# A nanobody against an FKBP-type domain, side chain by side chain

We start with a 120-residue nanobody that sits with its CDR3 loop in an aromatic pocket and its other two CDRs on the neighbouring surface. Its target is the FKBP-type domain of the probable peptidyl-prolyl cis-trans isomerase C27F1.06c from Schizosaccharomyces pombe. Every structure and binding change here is computed rather than measured.

The target sequence: KKRVSMRYIGRLTNGKVFDKNITGKPFTFNLGLEEVIKGWDVGIVGMQVGGERTIHIPAAMAYGSKRLPGIPANSDLVFDVKLLAVN

The starting binder: EVQLLESGGGEVQPGGSLRLSCAASGFTLSSYWISWYRQAPGKQREWVSEIDEDGDTDYAESVKGRFTISRDNAKNTLYLQMSSLRAEDTAVYYCAKAEGLARVNPKIHWGQGTLVTVKP

A model of the two together, with the target as the first chain:
Amino acid sequence: KKRVSMRYIGRLTNGKVFDKNITGKPFTFNLGLEEVIKGWDVGIVGMQVGGERTIHIPAAMAYGSKRLPGIPANSDLVFDVKLLAVN
Amino acid sequence: EVQLLESGGGEVQPGGSLRLSCAASGFTLSSYWISWYRQAPGKQREWVSEIDEDGDTDYAESVKGRFTISRDNAKNTLYLQMSSLRAEDTAVYYCAKAEGLARVNPKIHWGQGTLVTVKP
């Protein structure tokens, strides 16, 4: 199990940003343990430190029919991610 | 760190108007999607309205045409102008900000709420 620290910008498919982590405390979680949505656990496998990726996540691998602040129900999501560290 | 403080609730007659405020601290309000939710006694909390960082707005169907969300970026304050109030609008109103919208269970920052009572 790897603990990773990330930067990200999250967008809806219409381009609107719903969340970002580009400064301050990095976004830190344990990869592969369902701490993040399925599309993240799958989509960031194999990244190298300093690497960047754009991941396209269908709603079924994100929040499905659940509505959250900034994420309408049944939203596909697009994340630009950068891997800062593996600890 | 992130704090949200609602105010402006009170008692009002049917058909009346109120303006709710949500003072934000610990973040720049205009850089995030911010939402209003409400919770009537004995009911689950329900989404009411939101404003995105571009200033675009959206509303639950039950309040569309009666409520207006807005913000004052200089005061870092969110507003909900409510008009044509009905008994079913009686609820505690909360502003909310999500954090970590990649987590299975994102953190939702809630204020303590402000009570709106529409007298029968």

We number sequentially along each chain, without an antibody scheme. At the centre, binder A102 nestles among target F27, W40 and F79, while the CDR3 backbone hydrogen-bonds to target D19, E35, I37 and Y63. Binder W33 lies against target L12, K16, F18 and G70. Further out, binder D52, D54 and D56 form salt bridges with target K16, as binder E50 and D58 do with target R67.

We compare each variant with the template, meaning the best design so far.

## 1. S31D/L101I

S31D/L101I is predicted, relative to the template, to be detrimental to binding. In CDR3, isoleucine keeps the leucine's contacts with target F18 and I71 and its backbone bond to D19, but trades packing against D19 and L68 for Y63. In CDR1, position 31 loses a faint touch on target K20. Either replacement could be responsible, and we keep the starting design.

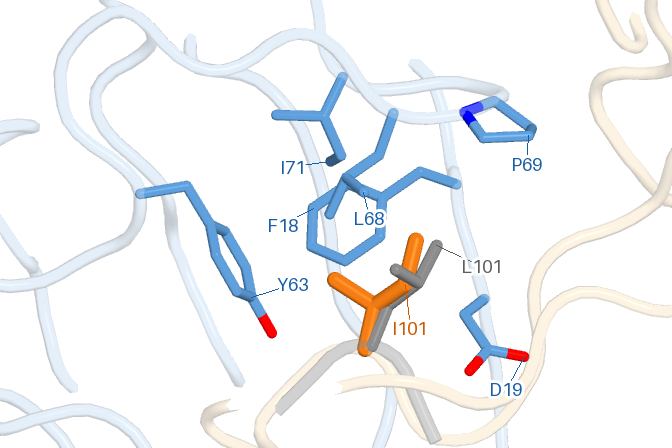
L101I, with the old side chain gray, the new one orange, and target F18, D19, Y63, L68, P69 and I71 blue. In every panel, a dashed line is a polar contact in that particular model; the text goes by what most predictions agree on, which may be fewer bonds.

## 2. D52I/D56P

Taken as a pair, D52I/D56P appears in the model to disfavor binding. Both CDR2 aspartates pair with target K16, and neither newcomer holds a steady contact. Binder W33 and E50 also lose their hydrogen bonds to the target backbone. We might blame the lost charge around the lysine, or a proline distorting the loop. The template stands.

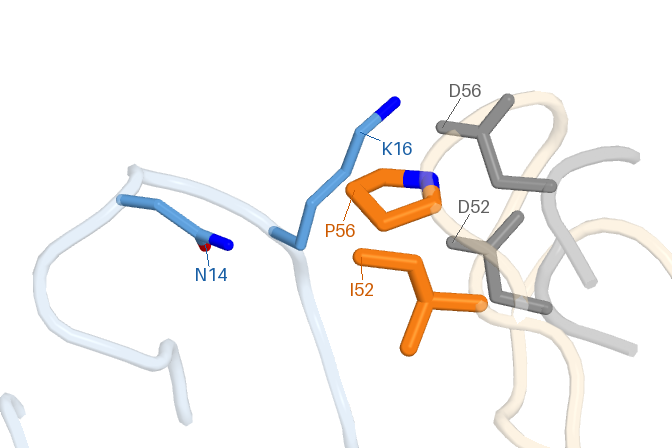
D52I/D56P beside target N14 and K16.

## 3. D52S/L101I

With D52S/L101I in place, the binder is expected to bind about the same. Serine gives up the salt bridge and only grazes target K16. Binder I101 again exchanges target L68 for Y63, but this time stays against D19. So the bridge from D52 may be dispensable while binder D54 and D56 remain. Neither replacement is carried forward.

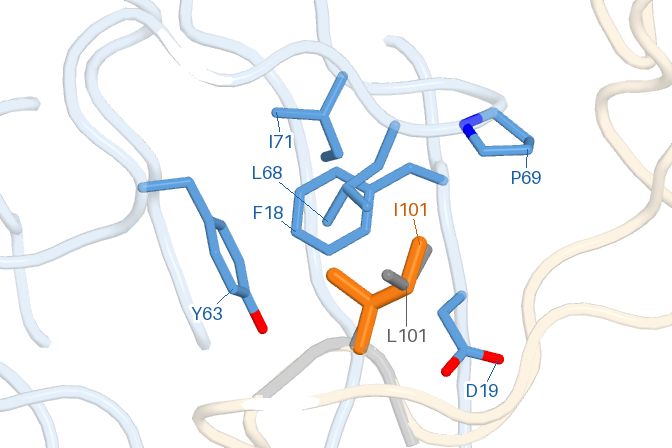
L101I among target F18, D19, Y63, L68 and I71.

## 4. V104I/N105L

For V104I/N105L, the computation gives essentially unaltered binding. Isoleucine does what valine does, resting on target E35 and V36 with a backbone bond to E35. Binder position 105 has no lasting contact as either asparagine or leucine. The added hydrophobic surface seems to find nothing new to cover, and we keep the template.

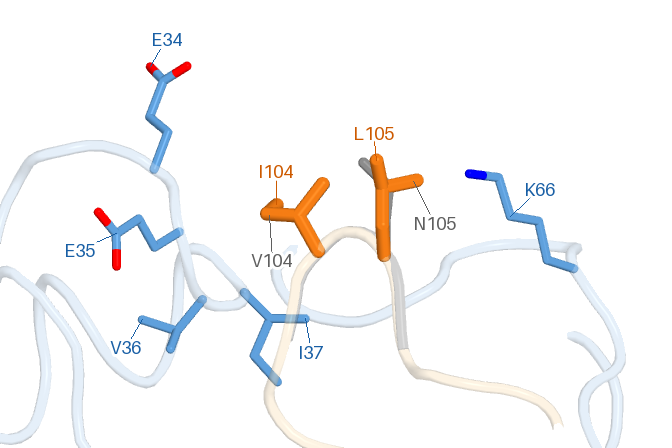
V104I/N105L near target E34, E35, V36, I37 and K66.

## 5. Y32H/R103L

The Y32H/R103L variant is predicted to leave this binder better able to bind. Leucine loses the arginine's hydrogen bond to the backbone of target T28, but retains the contact with F27 and the backbone bond to Y63. Binder position 32 gives up a marginal contact with target D19. Perhaps a nonpolar side chain suits the F27 ring better than a charged one, though the histidine may also contribute. This becomes our template.

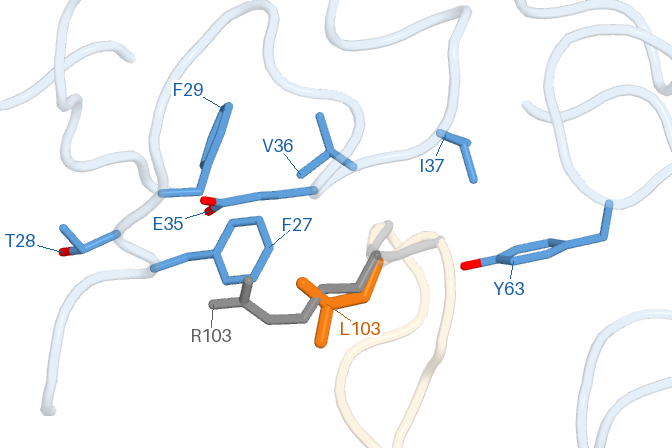
R103L with target F27, T28, E35 and Y63.

## 6. E53Q/D58E

The model says E53Q/D58E strengthens the interface. Binder E53 merely brushes target V17, whereas glutamine hydrogen-bonds to its backbone. An amide can donate a hydrogen bond, which a carboxylate cannot. Meanwhile, binder position 58 loses its salt bridge to target R67, so the gain plausibly comes from the glutamine. We carry both forward.

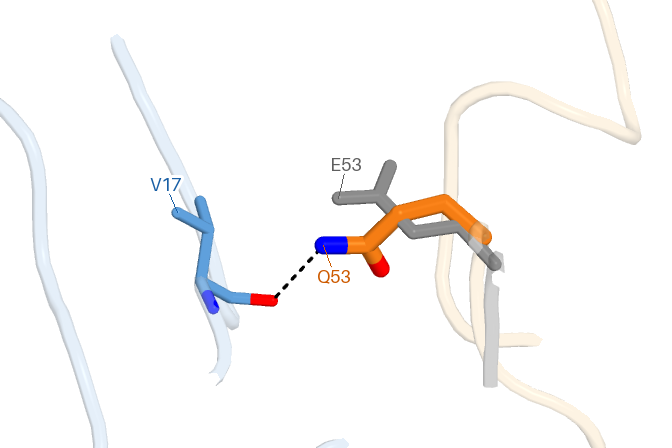
E53Q next to target V17.

## 7. L101Y/V104A

L101Y/V104A is likely, by the prediction, to be detrimental to binding. Tyrosine leaves target L68 for P69 and adds hydrogen bonds, but its neighbour, binder A102, loses its contact with target F79 and its bond to Y63. Alanine at 104 keeps the backbone bond to target E35 while losing the packing there. The large ring may be displacing the loop tip just as alanine loosens its flank. We keep the template.

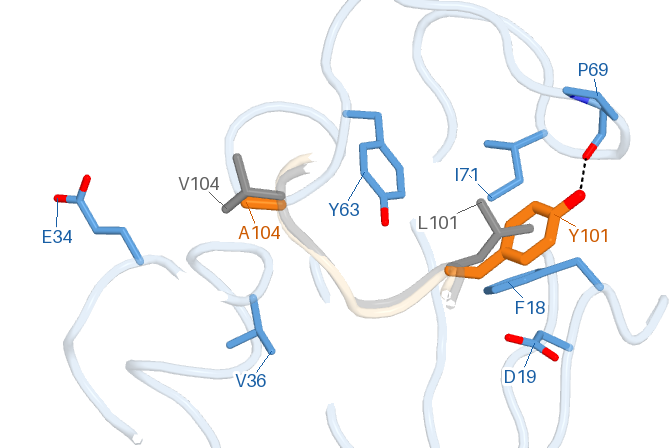
L101Y/V104A amid target F18, D19, V36, Y63, P69 and I71.

## 8. A96M/L103H

Taken together, A96M/L103H appears to disfavor predicted binding strongly. Methionine settles against target P69, which alanine hardly reaches, but binder I108 loses that same proline. Histidine stays on target F27 and adds a bond to the E35 backbone. Further off, binder W33 loses target L12, and binder D54 its salt bridge. Crowding at P69 or polarity beside F27 could explain the drop. Neither replacement is kept.

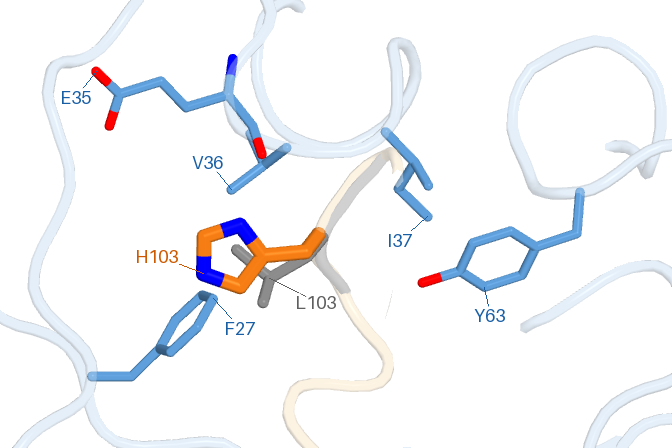
L103H with target F27, E35, V36, I37 and Y63.

## 9. W33L/S35E

With W33L/S35E in place, the modelled binder plausibly binds worse. Glutamate, reaching further than serine, engages target R67, P69 and G70. But leucine loses the tryptophan's contacts with target L12 and F18 and its bond to V17, while binder E50 loses its bond to target G70, and binder D54 its bridge to target K16. The new contacts may not repay the loss of an aromatic ring. The template is unchanged.

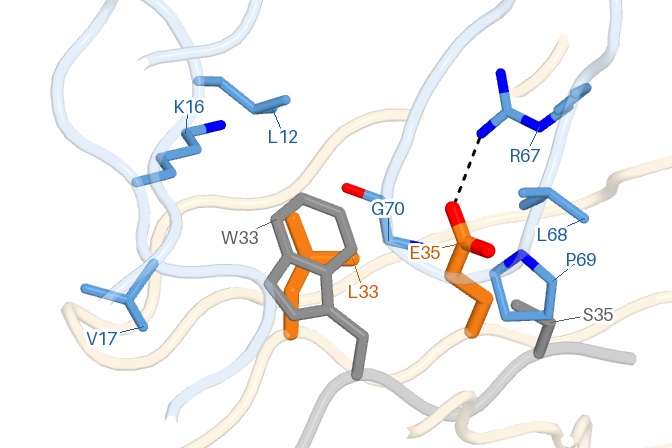
W33L/S35E facing target L12, K16, V17, R67, P69 and G70.

## 10. A98F/L103Y

For A98F/L103Y, the computed result is much weaker binding. Phenylalanine adds target L68 to the alanine's contact with P69, and tyrosine keeps target F27 while bonding to the T28 backbone. Yet, as in variant 8, binder I108 loses target P69 and binder W33 loses target L12. Extra bulk may be shifting how the whole nanobody sits. We stay with the template.

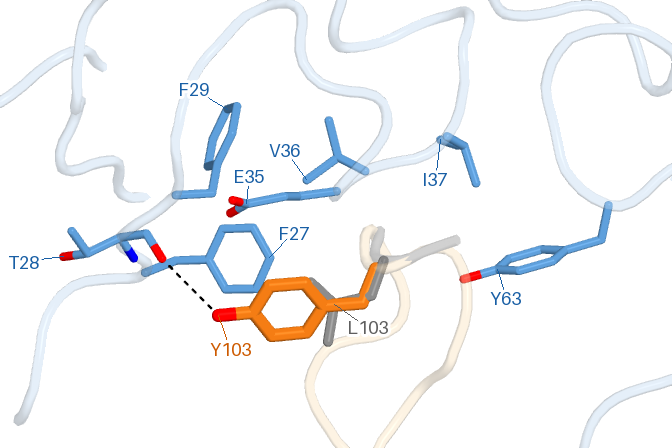
L103Y beside target F27, T28, E35 and Y63.

## 11. H32Y/I34V

The H32Y/I34V variant is expected to leave the binder less able to bind. Restoring the tyrosine brings back only a glancing contact with target D19, and binder position 34 has no steady contact before or after. The contacts do not explain this result, though these residues might help position binder W33 between them. The template keeps H32 and I34.

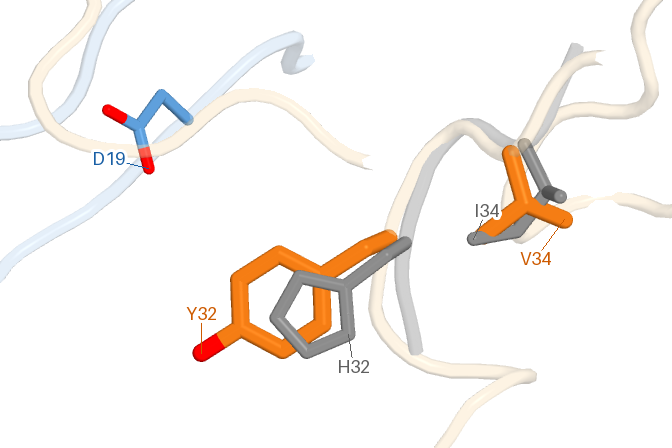
H32Y/I34V with target D19.

## 12. S31D/W33F

According to the model, S31D/W33F strengthens the interface. Phenylalanine gives up target L12 and the bond to V17 but holds K16, G70 and, unlike the earlier leucine, F18. Binder Y37 gains a bond to the backbone of target R67, while position 31 stays out of steady contact. A compact aromatic ring may fit this patch well, although we cannot exclude a contribution from the aspartate. Both enter the template.

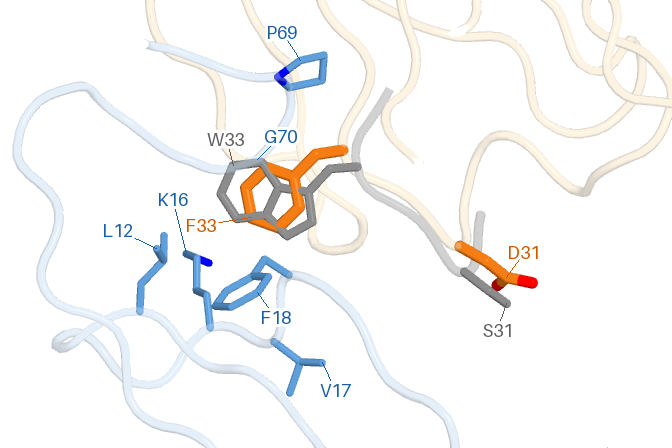
S31D/W33F with target L12, K16, V17, F18 and G70.

## 13. Q53E/L103S

Q53E/L103S is predicted to be highly detrimental relative to the template. Returning to glutamate removes the bond to the backbone of target V17. Serine bonds to the backbone of target E35 but abandons F27, and binder Y37 loses its new bond. A small polar side chain probably cannot stand in for leucine against an aromatic ring, and the lost amide may compound the damage. We keep neither.

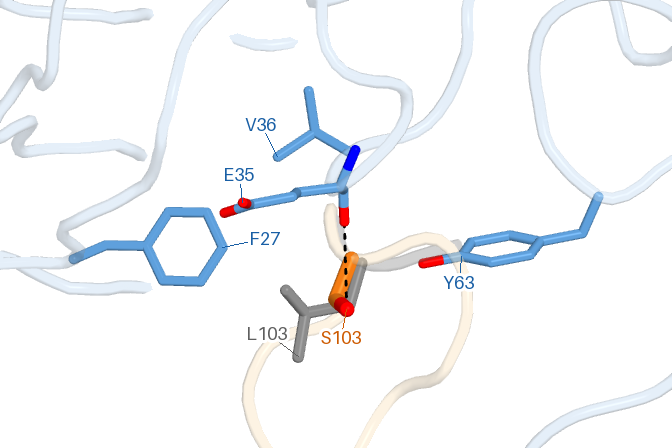
L103S near target F27, E35, V36 and Y63.

## 14. E50Y/L103V

As a pair, E50Y/L103V appears to disfavor modelled binding sharply. Valine retains the leucine's contacts with target F27 and Y63. Tyrosine, however, loses the glutamate's bond to target G70 and only skims P72. Binder F33 and D52 lose their packing against target K16, and binder Y37 its bond to target R67. That makes position 50 a suspect, without clearing the shorter valine. The template stands.

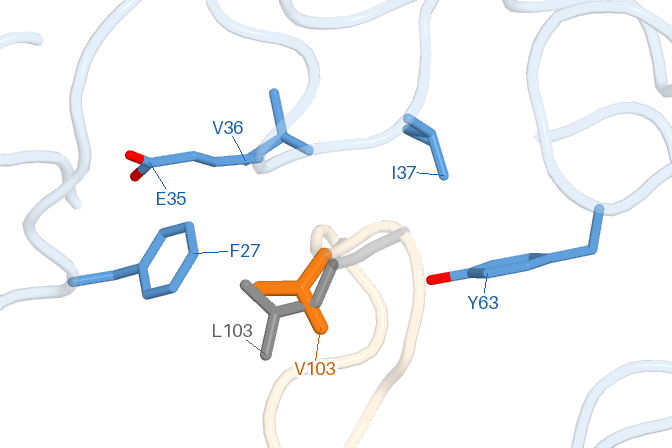
L103V alongside target F27, E35, V36, I37 and Y63.

## 15. Q53I/A102L

With Q53I/A102L in place, the binder is expected to bind far worse. Isoleucine swaps the hydrogen bond to target V17 for nonpolar contact. Leucine keeps the alanine's pocket contacts and adds target Y8, yet binder F33, D52 and Y37 suffer the same losses as in variant 14. Perhaps the pocket accepts leucine only by moving the rest of the binder. Neither replacement goes forward.

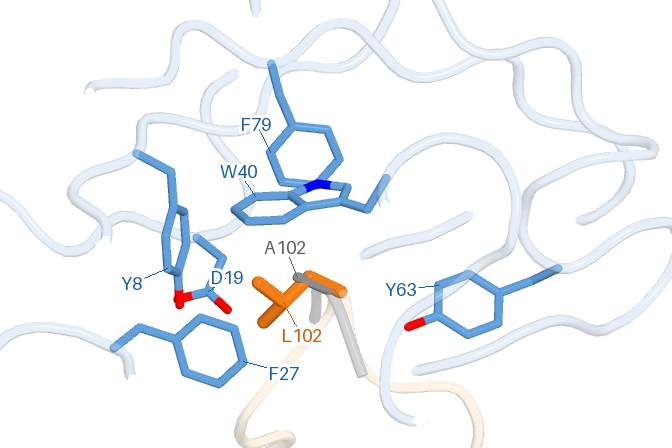
A102L among target Y8, D19, F27, W40, Y63 and F79.

## 16. E99K/G100V

For E99K/G100V, the computation gives tighter binding. Glycine makes only fleeting contact with target Y8, D19 and Y63, whereas valine rests against F27. Lysine just reaches target Y8 and D19, where glutamate has no steady partner. Binder F33 gains target V17 and binder P106 gains target L68, though binder A98 leaves target P69. Covering more of F27 and placing a positive charge near D19 could both help. We keep the pair.

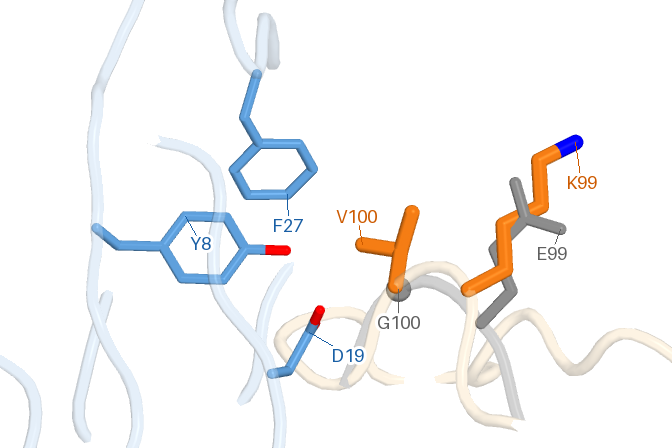
E99K/G100V beside target Y8, D19 and F27.

## What this target wants from a binder

That last template is the best design overall, with a confidently modelled interface and predicted binding far better than the start. It carries S31D/Y32H/W33F/E53Q/D58E/E99K/G100V/R103L.

Its sequence: EVQLLESGGGEVQPGGSLRLSCAASGFTLSDHFISWYRQAPGKQREWVSEIDQDGDTEYAESVKGRFTISRDNAKNTLYLQMSSLRAEDTAVYYCAKAKVLALVNPKIHWGQGTLVTVKP

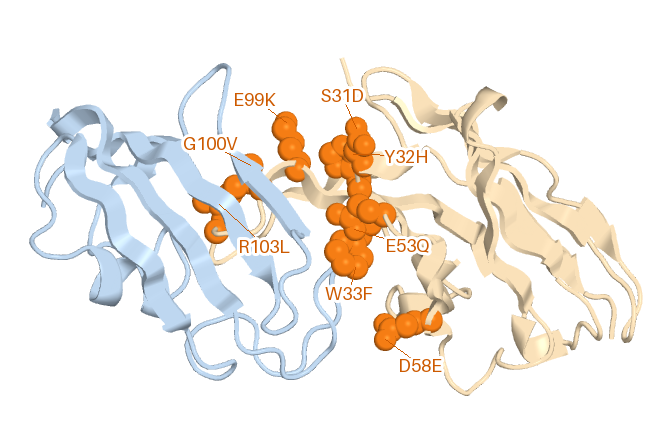
The whole final complex, with the target pale blue, the binder pale orange, and side chains that differ from the start as orange spheres.

Because the replacements come in pairs, our lessons about single positions are inferences. The predictions favor a CDR3 tip of modestly sized nonpolar side chains: binder V100 and L103 against target F27, L101 against target F18 and I71, a small A102 in the pocket, and valine or isoleucine at 104. Backbone hydrogen bonds tie this stretch to target D19, E35, I37 and Y63.

Beside the pocket, they favor phenylalanine at binder position 33, facing target F18, and a hydrogen-bond donor such as glutamine at 53, facing the backbone of target V17. They also favor keeping acidic partners for the target's basic residues: binder D52, D54 and D56 around K16, and binder E50 and E58 at R67, where E58 does form a salt bridge in the final model.

They argue against variants with bulky side chains at binder positions 50, 96, 98 or 102, tyrosine at 101, or both D52 and D56 removed. Above all, they favor keeping leucine at 103, since every variant that replaces it is predicted to bind far worse, even when it adds a hydrogen bond.